# Substitutions in a nanobody against a sulfurtransferase

The target is a sulfurtransferase from Oceanospirillaceae: MAKHDKTMTKAITLEVDNDGFLLNHFNWNEDIAQQLAENEGIDLTQNHWQLIHLIRQFYQEFDISPAMRPLTKYIKLHLGPEQASSIYLMQLFPQSPAKYLAKIAGLPRPENCL

The starting nanobody, numbered sequentially along its chain: QLQLVESGGGLVQAGGSLRLSCTASGSAVVYGWFRQGPGKEREFVAVIGGRSGRTYYVDSVKGRFTISRDNAKNTLYLQMNSLKSEDTAVYYCAAQPESDPDRIYWGKGTRVTVSS

Nothing here is measured; every structure and outcome is a computed prediction.

## The binding loops and nearby framework

Does Y31→A reduce the binder's affinity for the target?

Prediction: Yes, affinity seems to decrease, and the starting design remains the incumbent, the best so far. The binder's Y31 only grazes target I87, yet the variant cannot be placed reliably. The ring may support the binder's own loop.

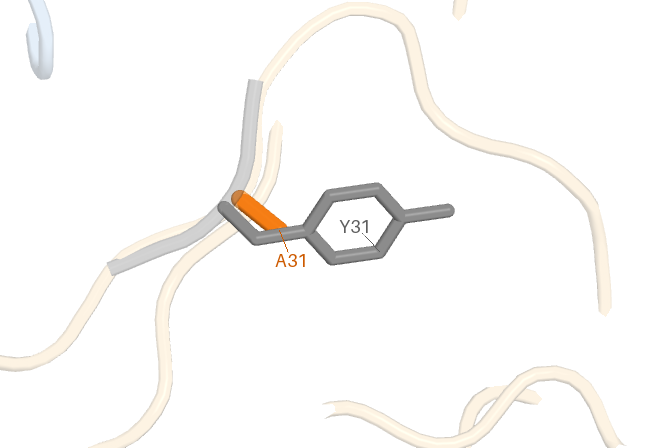
Y31→A, with the old side chain gray and the new one orange; target residues, blue in the close-ups, are too distant to appear here. In every panel, a dashed line is a polar contact in that particular model; only those that persist from model to model count as bonds in the text.

Would V29→F + Y56→T + A94→L + I104→M be a step backward?

Prediction: Yes, binding worsens, and no clear binding position emerges. In the incumbent, V29 rests on target P81 and E82, Y56 meets target N47, Y88 and Q91, and A94 and I104 lie by target I87. Any of these substitutions could be responsible.

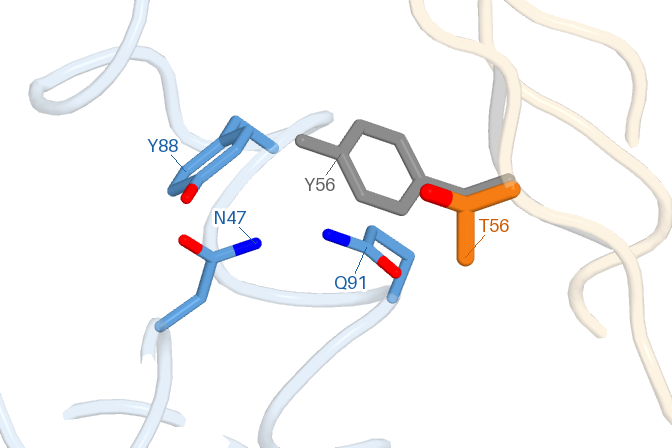
Y56→T, overlaid on the earlier design's pose, with target N47, Y88 and Q91.

Is it true that D102→S + I104→M binds more poorly than the incumbent?

Prediction: Yes, it does. The binder's D102 hydrogen-bonds to target T72, and its I104 sits against target S86 and I87. The variant's placement is uncertain, so either the lost charge or the more flexible methionine could matter.

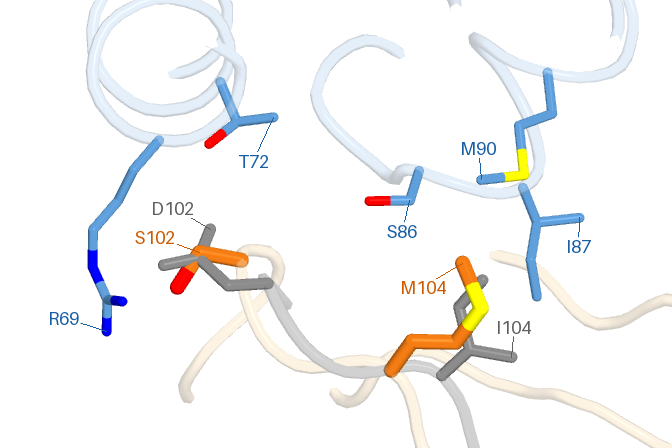
D102→S + I104→M with target R69, T72, S86, I87 and M90.

What does S52→N do to affinity?

Prediction: It lowers it. The binder's S52 donates a hydrogen bond to target E82. Asparagine could do likewise, but the variant has no dependable pose to show whether it does.

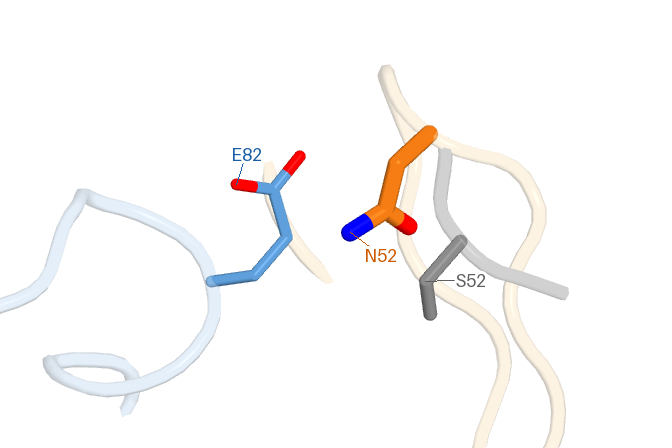
S52→N with target E82.

Does V29→K + G32→T + R54→V + E98→W reduce affinity?

Prediction: Yes, affinity seems to fall, and the binding geometry is unresolved. Of the replaced residues, only V29 makes substantial contact, with target P81 and E82. Offering lysine near that glutamate is not enough to carry this combination.

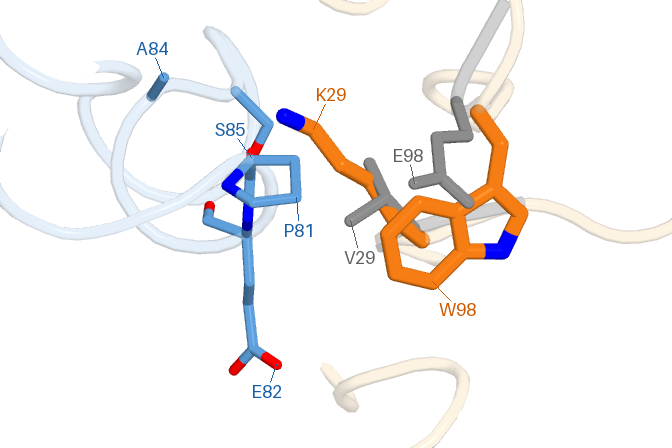
V29→K + E98→W, overlaid on the earlier design's pose, with target P81, E82, A84 and S85.

Would Y31→I + P101→W set the binder back?

Prediction: Yes, binding worsens, with no settled arrangement on the target. The incumbent's Y31 brushes target I87, and its P101 brushes target K76, S85 and S86. Tryptophan may be too bulky, but losing Y31 could also explain the result.

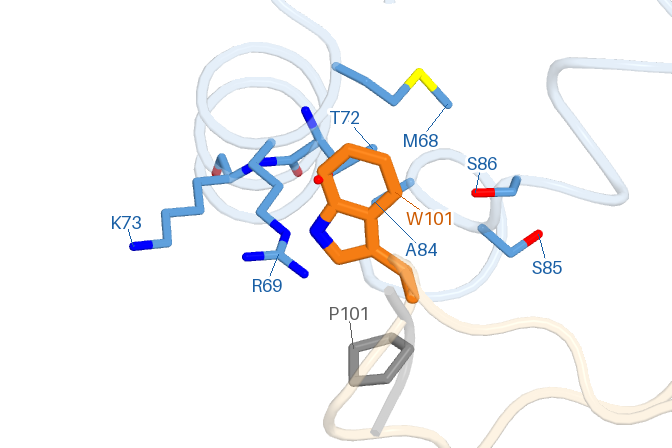
P101→W, overlaid on the earlier design's pose, with target residues including T72, A84, S85 and S86.

## Around target E82 and the S85–I87 stretch

Is a colleague right to think that R51→S + Q96→N binds more poorly?

Prediction: No, it binds more strongly and becomes the incumbent. The binder's N96 keeps glutamine's hydrogen bonds to the backbone of target S86 and I87 and adds bonds to S85 and S86. Its P101 also gains a backbone-to-backbone bond with target S86. Since S51 makes no lasting contact, the shorter amide at 96 is the likelier cause, though it is not tested alone.

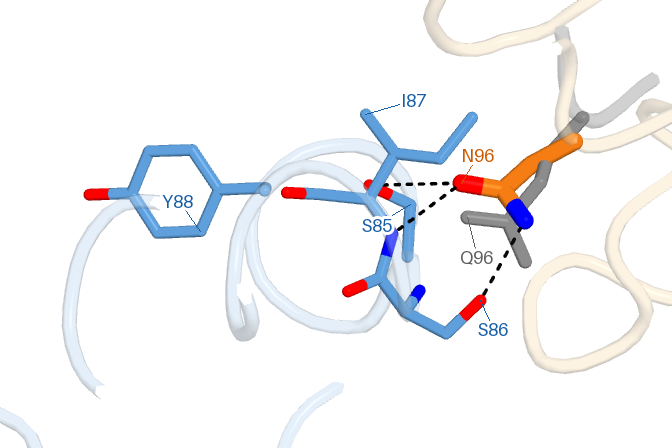
Q96→N with target S85, S86, I87 and Y88.

What does S52→N do to affinity in this new incumbent?

Prediction: It lowers it again. Serine and asparagine both hydrogen-bond to target E82, so the contacts do not explain the preference.

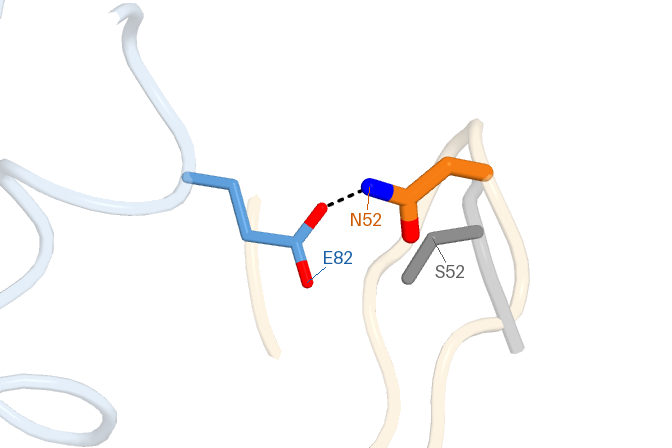
S52→N beside target E82.

Does A95→Y reduce affinity?

Prediction: Yes, affinity seems to decrease. Either residue only skims target I87. The large ring adds no contact and may crowd the base of the binder's loop.

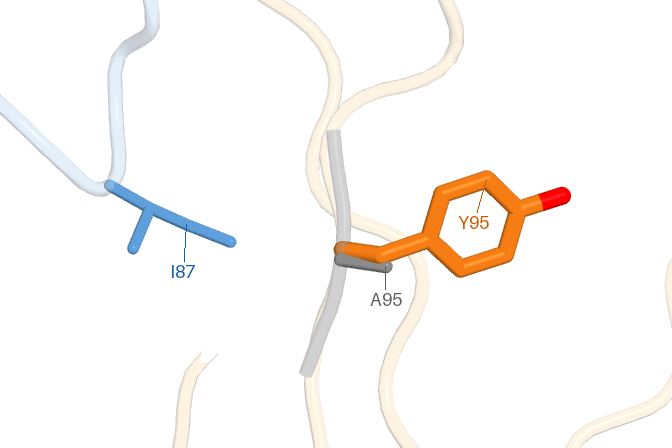
A95→Y with target I87.

Would P101→L be a step backward?

Prediction: No, a large step forward, and this variant is the new incumbent. Where proline leans on target S85, leucine also reaches K76, P81 and A84. Its backbone keeps the bond with target S86 and adds another, while the binder's D102 loses its own. Leucine probably fills a nonpolar hollow, and it supplies the backbone NH that proline lacks.

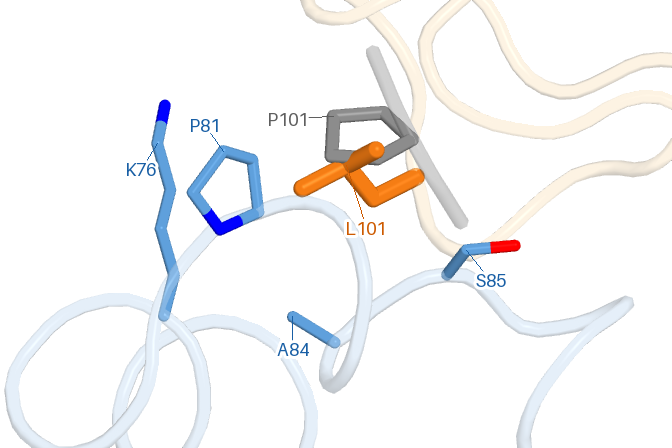
P101→L with target K76, P81, A84 and S85.

Is it true that L101→M binds more poorly than the incumbent?

Prediction: Yes, binding is weaker. Methionine keeps the backbone bonds and the contacts with target K76, P81 and A84, but loses S85. Branched leucine seems to fit the hollow more fully.

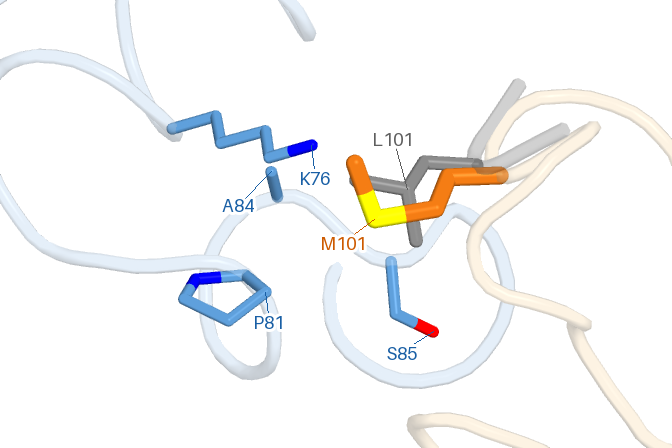
L101→M with target K76, P81, A84 and S85.

What does N96→V do to affinity?

Prediction: It lowers it sharply. Valine still lies against target S85 and I87, but its side chain cannot form asparagine's hydrogen bonds to S85, S86 and I87. A new contact between binder I104 and target M90 does not compensate, suggesting that the polar network is central.

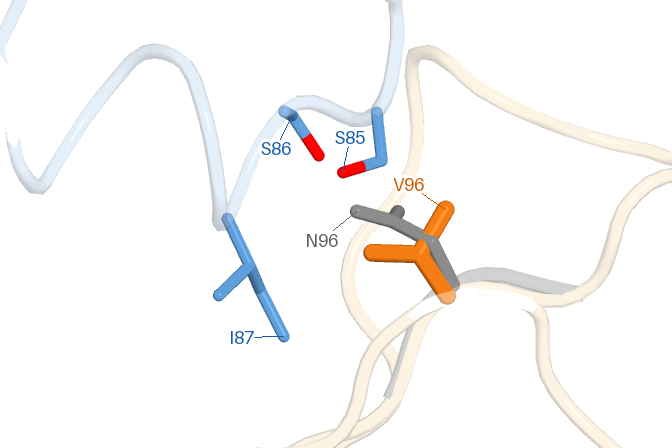
N96→V with target S85, S86 and I87.

## The target's helical surface from P81 to Q91

Does Y56→N + I104→L reduce affinity?

Prediction: Yes, it seems to drop. The binder's N56 gains a hydrogen bond to target Q91 but lacks tyrosine's contact with Y88, while its L104 adds target M90. Elsewhere, binder V47 loses target Q91, and binder N96 loses its bond to target S85. These losses apparently outweigh the gains, though neither substitution is isolated.

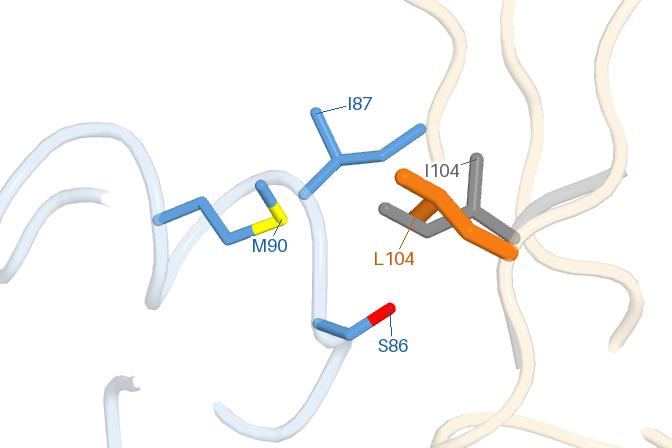
I104→L with target S86, I87 and M90.

Would G49→Y + L101→Q be a step backward?

Prediction: Yes, binding worsens greatly, and the variant cannot be positioned with confidence. Glutamine puts a polar amide where leucine nestles among target K76, P81, A84 and S85. Tyrosine adds a rigid ring where glycine just reaches target E82. Either could spoil the fit.

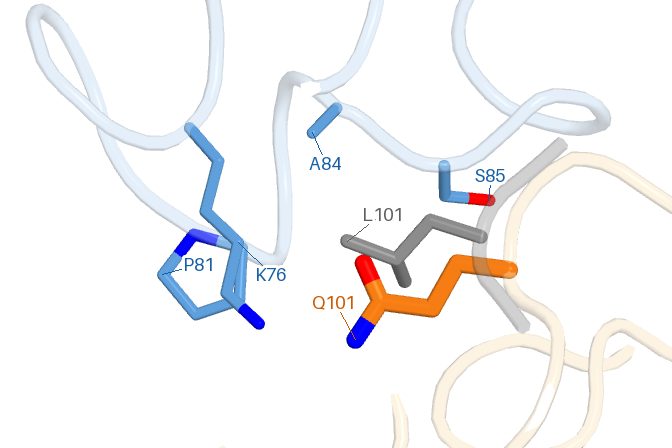
L101→Q with target K76, P81, A84 and S85.

Is a colleague right that V29→I + G49→L + G50→S + R54→T binds more poorly?

Prediction: No, it binds more strongly, and all four substitutions pass into the incumbent. The binder's L49 now presses against target E82 and Y88, and its S50 forms a backbone hydrogen bond to E82, where both glycines made only glancing contact. I29 keeps valine's partners, target P81 and E82, and T54, like the arginine it replaces, has no stable partner. Binder Y56, A94 and E98 also engage target N47, I87 and P81, respectively. A closer fit around E82 plausibly helps, but no single substitution can be credited.

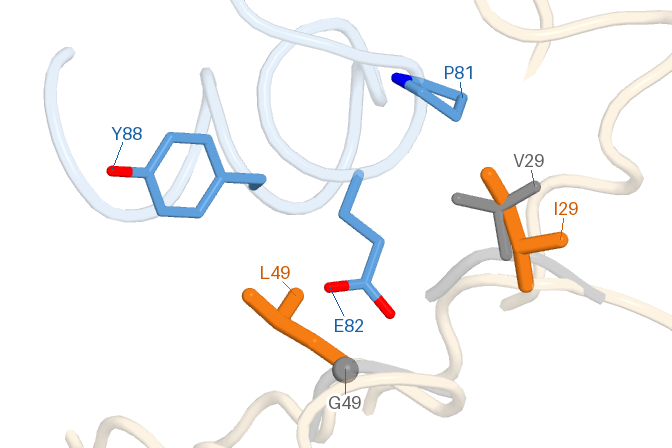
V29→I + G49→L with target P81, E82 and Y88.

## The edge near target R69 and T72

What does E98→H + D102→G do to affinity?

Prediction: It lowers it greatly. Binder position 98 loses its contact with target P81, and position 102 trades target R69 and T72 for a backbone bond to S86. Removing negative charge near R69 or loosening the loop with glycine may contribute, but the two substitutions cannot be separated.

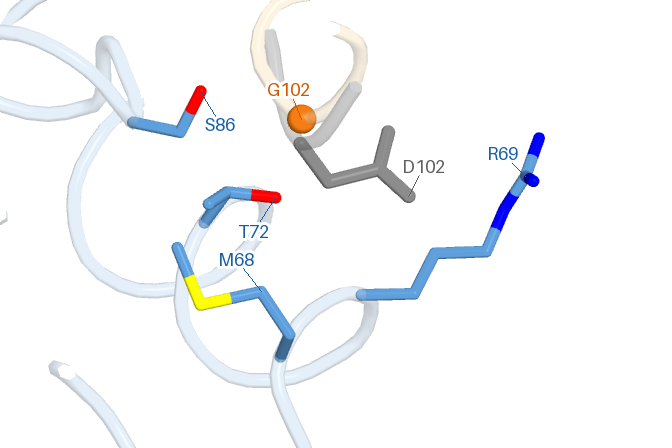
D102→G with target M68, R69, T72 and S86.

Does D102→E reduce affinity?

Prediction: No, affinity seems steady, and the incumbent keeps D102. Glutamate forms a salt bridge with target R69, touches M68 and bonds to S86 through its own backbone. However, it leaves target T72, binder L101 loses target S85, and binder D59 comes near the like-charged target D43. Gains and losses appear to cancel.

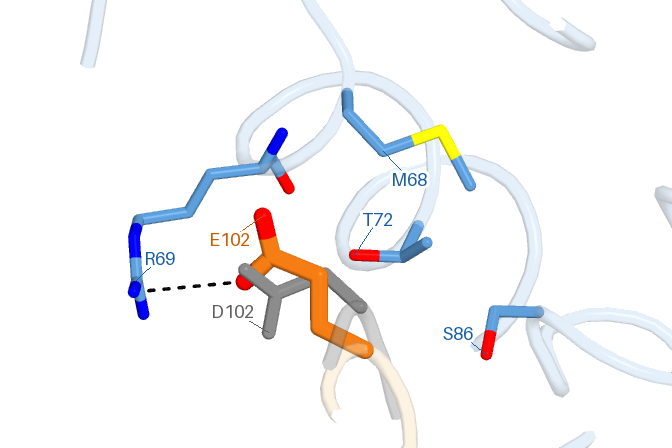
D102→E with target M68, R69, T72 and S86.

## The whole interface

The best design carries V29→I + G49→L + G50→S + R51→S + R54→T + Q96→N + P101→L and is predicted to bind far better than the start, with a confidently modelled interface.

Its sequence: QLQLVESGGGLVQAGGSLRLSCTASGSAIVYGWFRQGPGKEREFVAVILSSSGTTYYVDSVKGRFTISRDNAKNTLYLQMNSLKSEDTAVYYCAANPESDLDRIYWGKGTRVTVSS

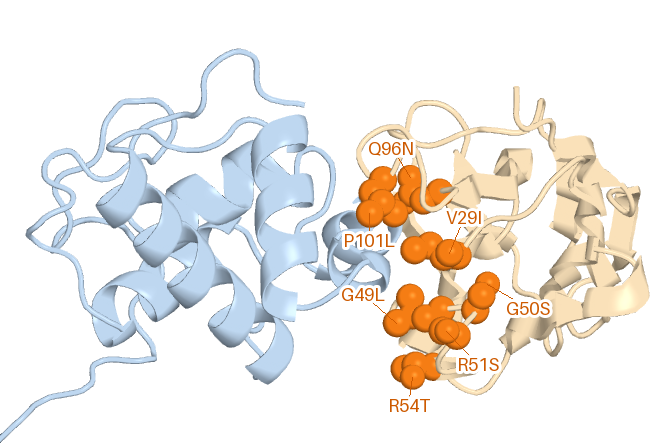
The final complex, with the target pale blue, the binder pale orange and side chains that differ from the start as orange spheres.

The predictions favor a binder that grips target S85–I87 with hydrogen bonds and surrounds them with nonpolar contacts. The clearest preferences are a short amide, asparagine, at binder position 96 and a branched hydrophobic side chain, leucine, at 101.

Around that core, binder V30, F34, V47, A94 and I104 cover target I87, and the aromatic Y56 lies against target Y88 and Q91. Target E82 takes hydrogen bonds from binder S50–S52, flanked by the aliphatic I29 and L49. Either acidic residue serves at 102, beside target R69. Most of these supporting roles rest on modelled contacts or combined substitutions, so they are less certain.

The predictions disfavor valine at 96, proline or methionine at 101, asparagine at 52, and replacing the acids at 98 and 102 together. They also caution against trimming Y31 or enlarging A95, since a residue can matter even when it scarcely meets the target.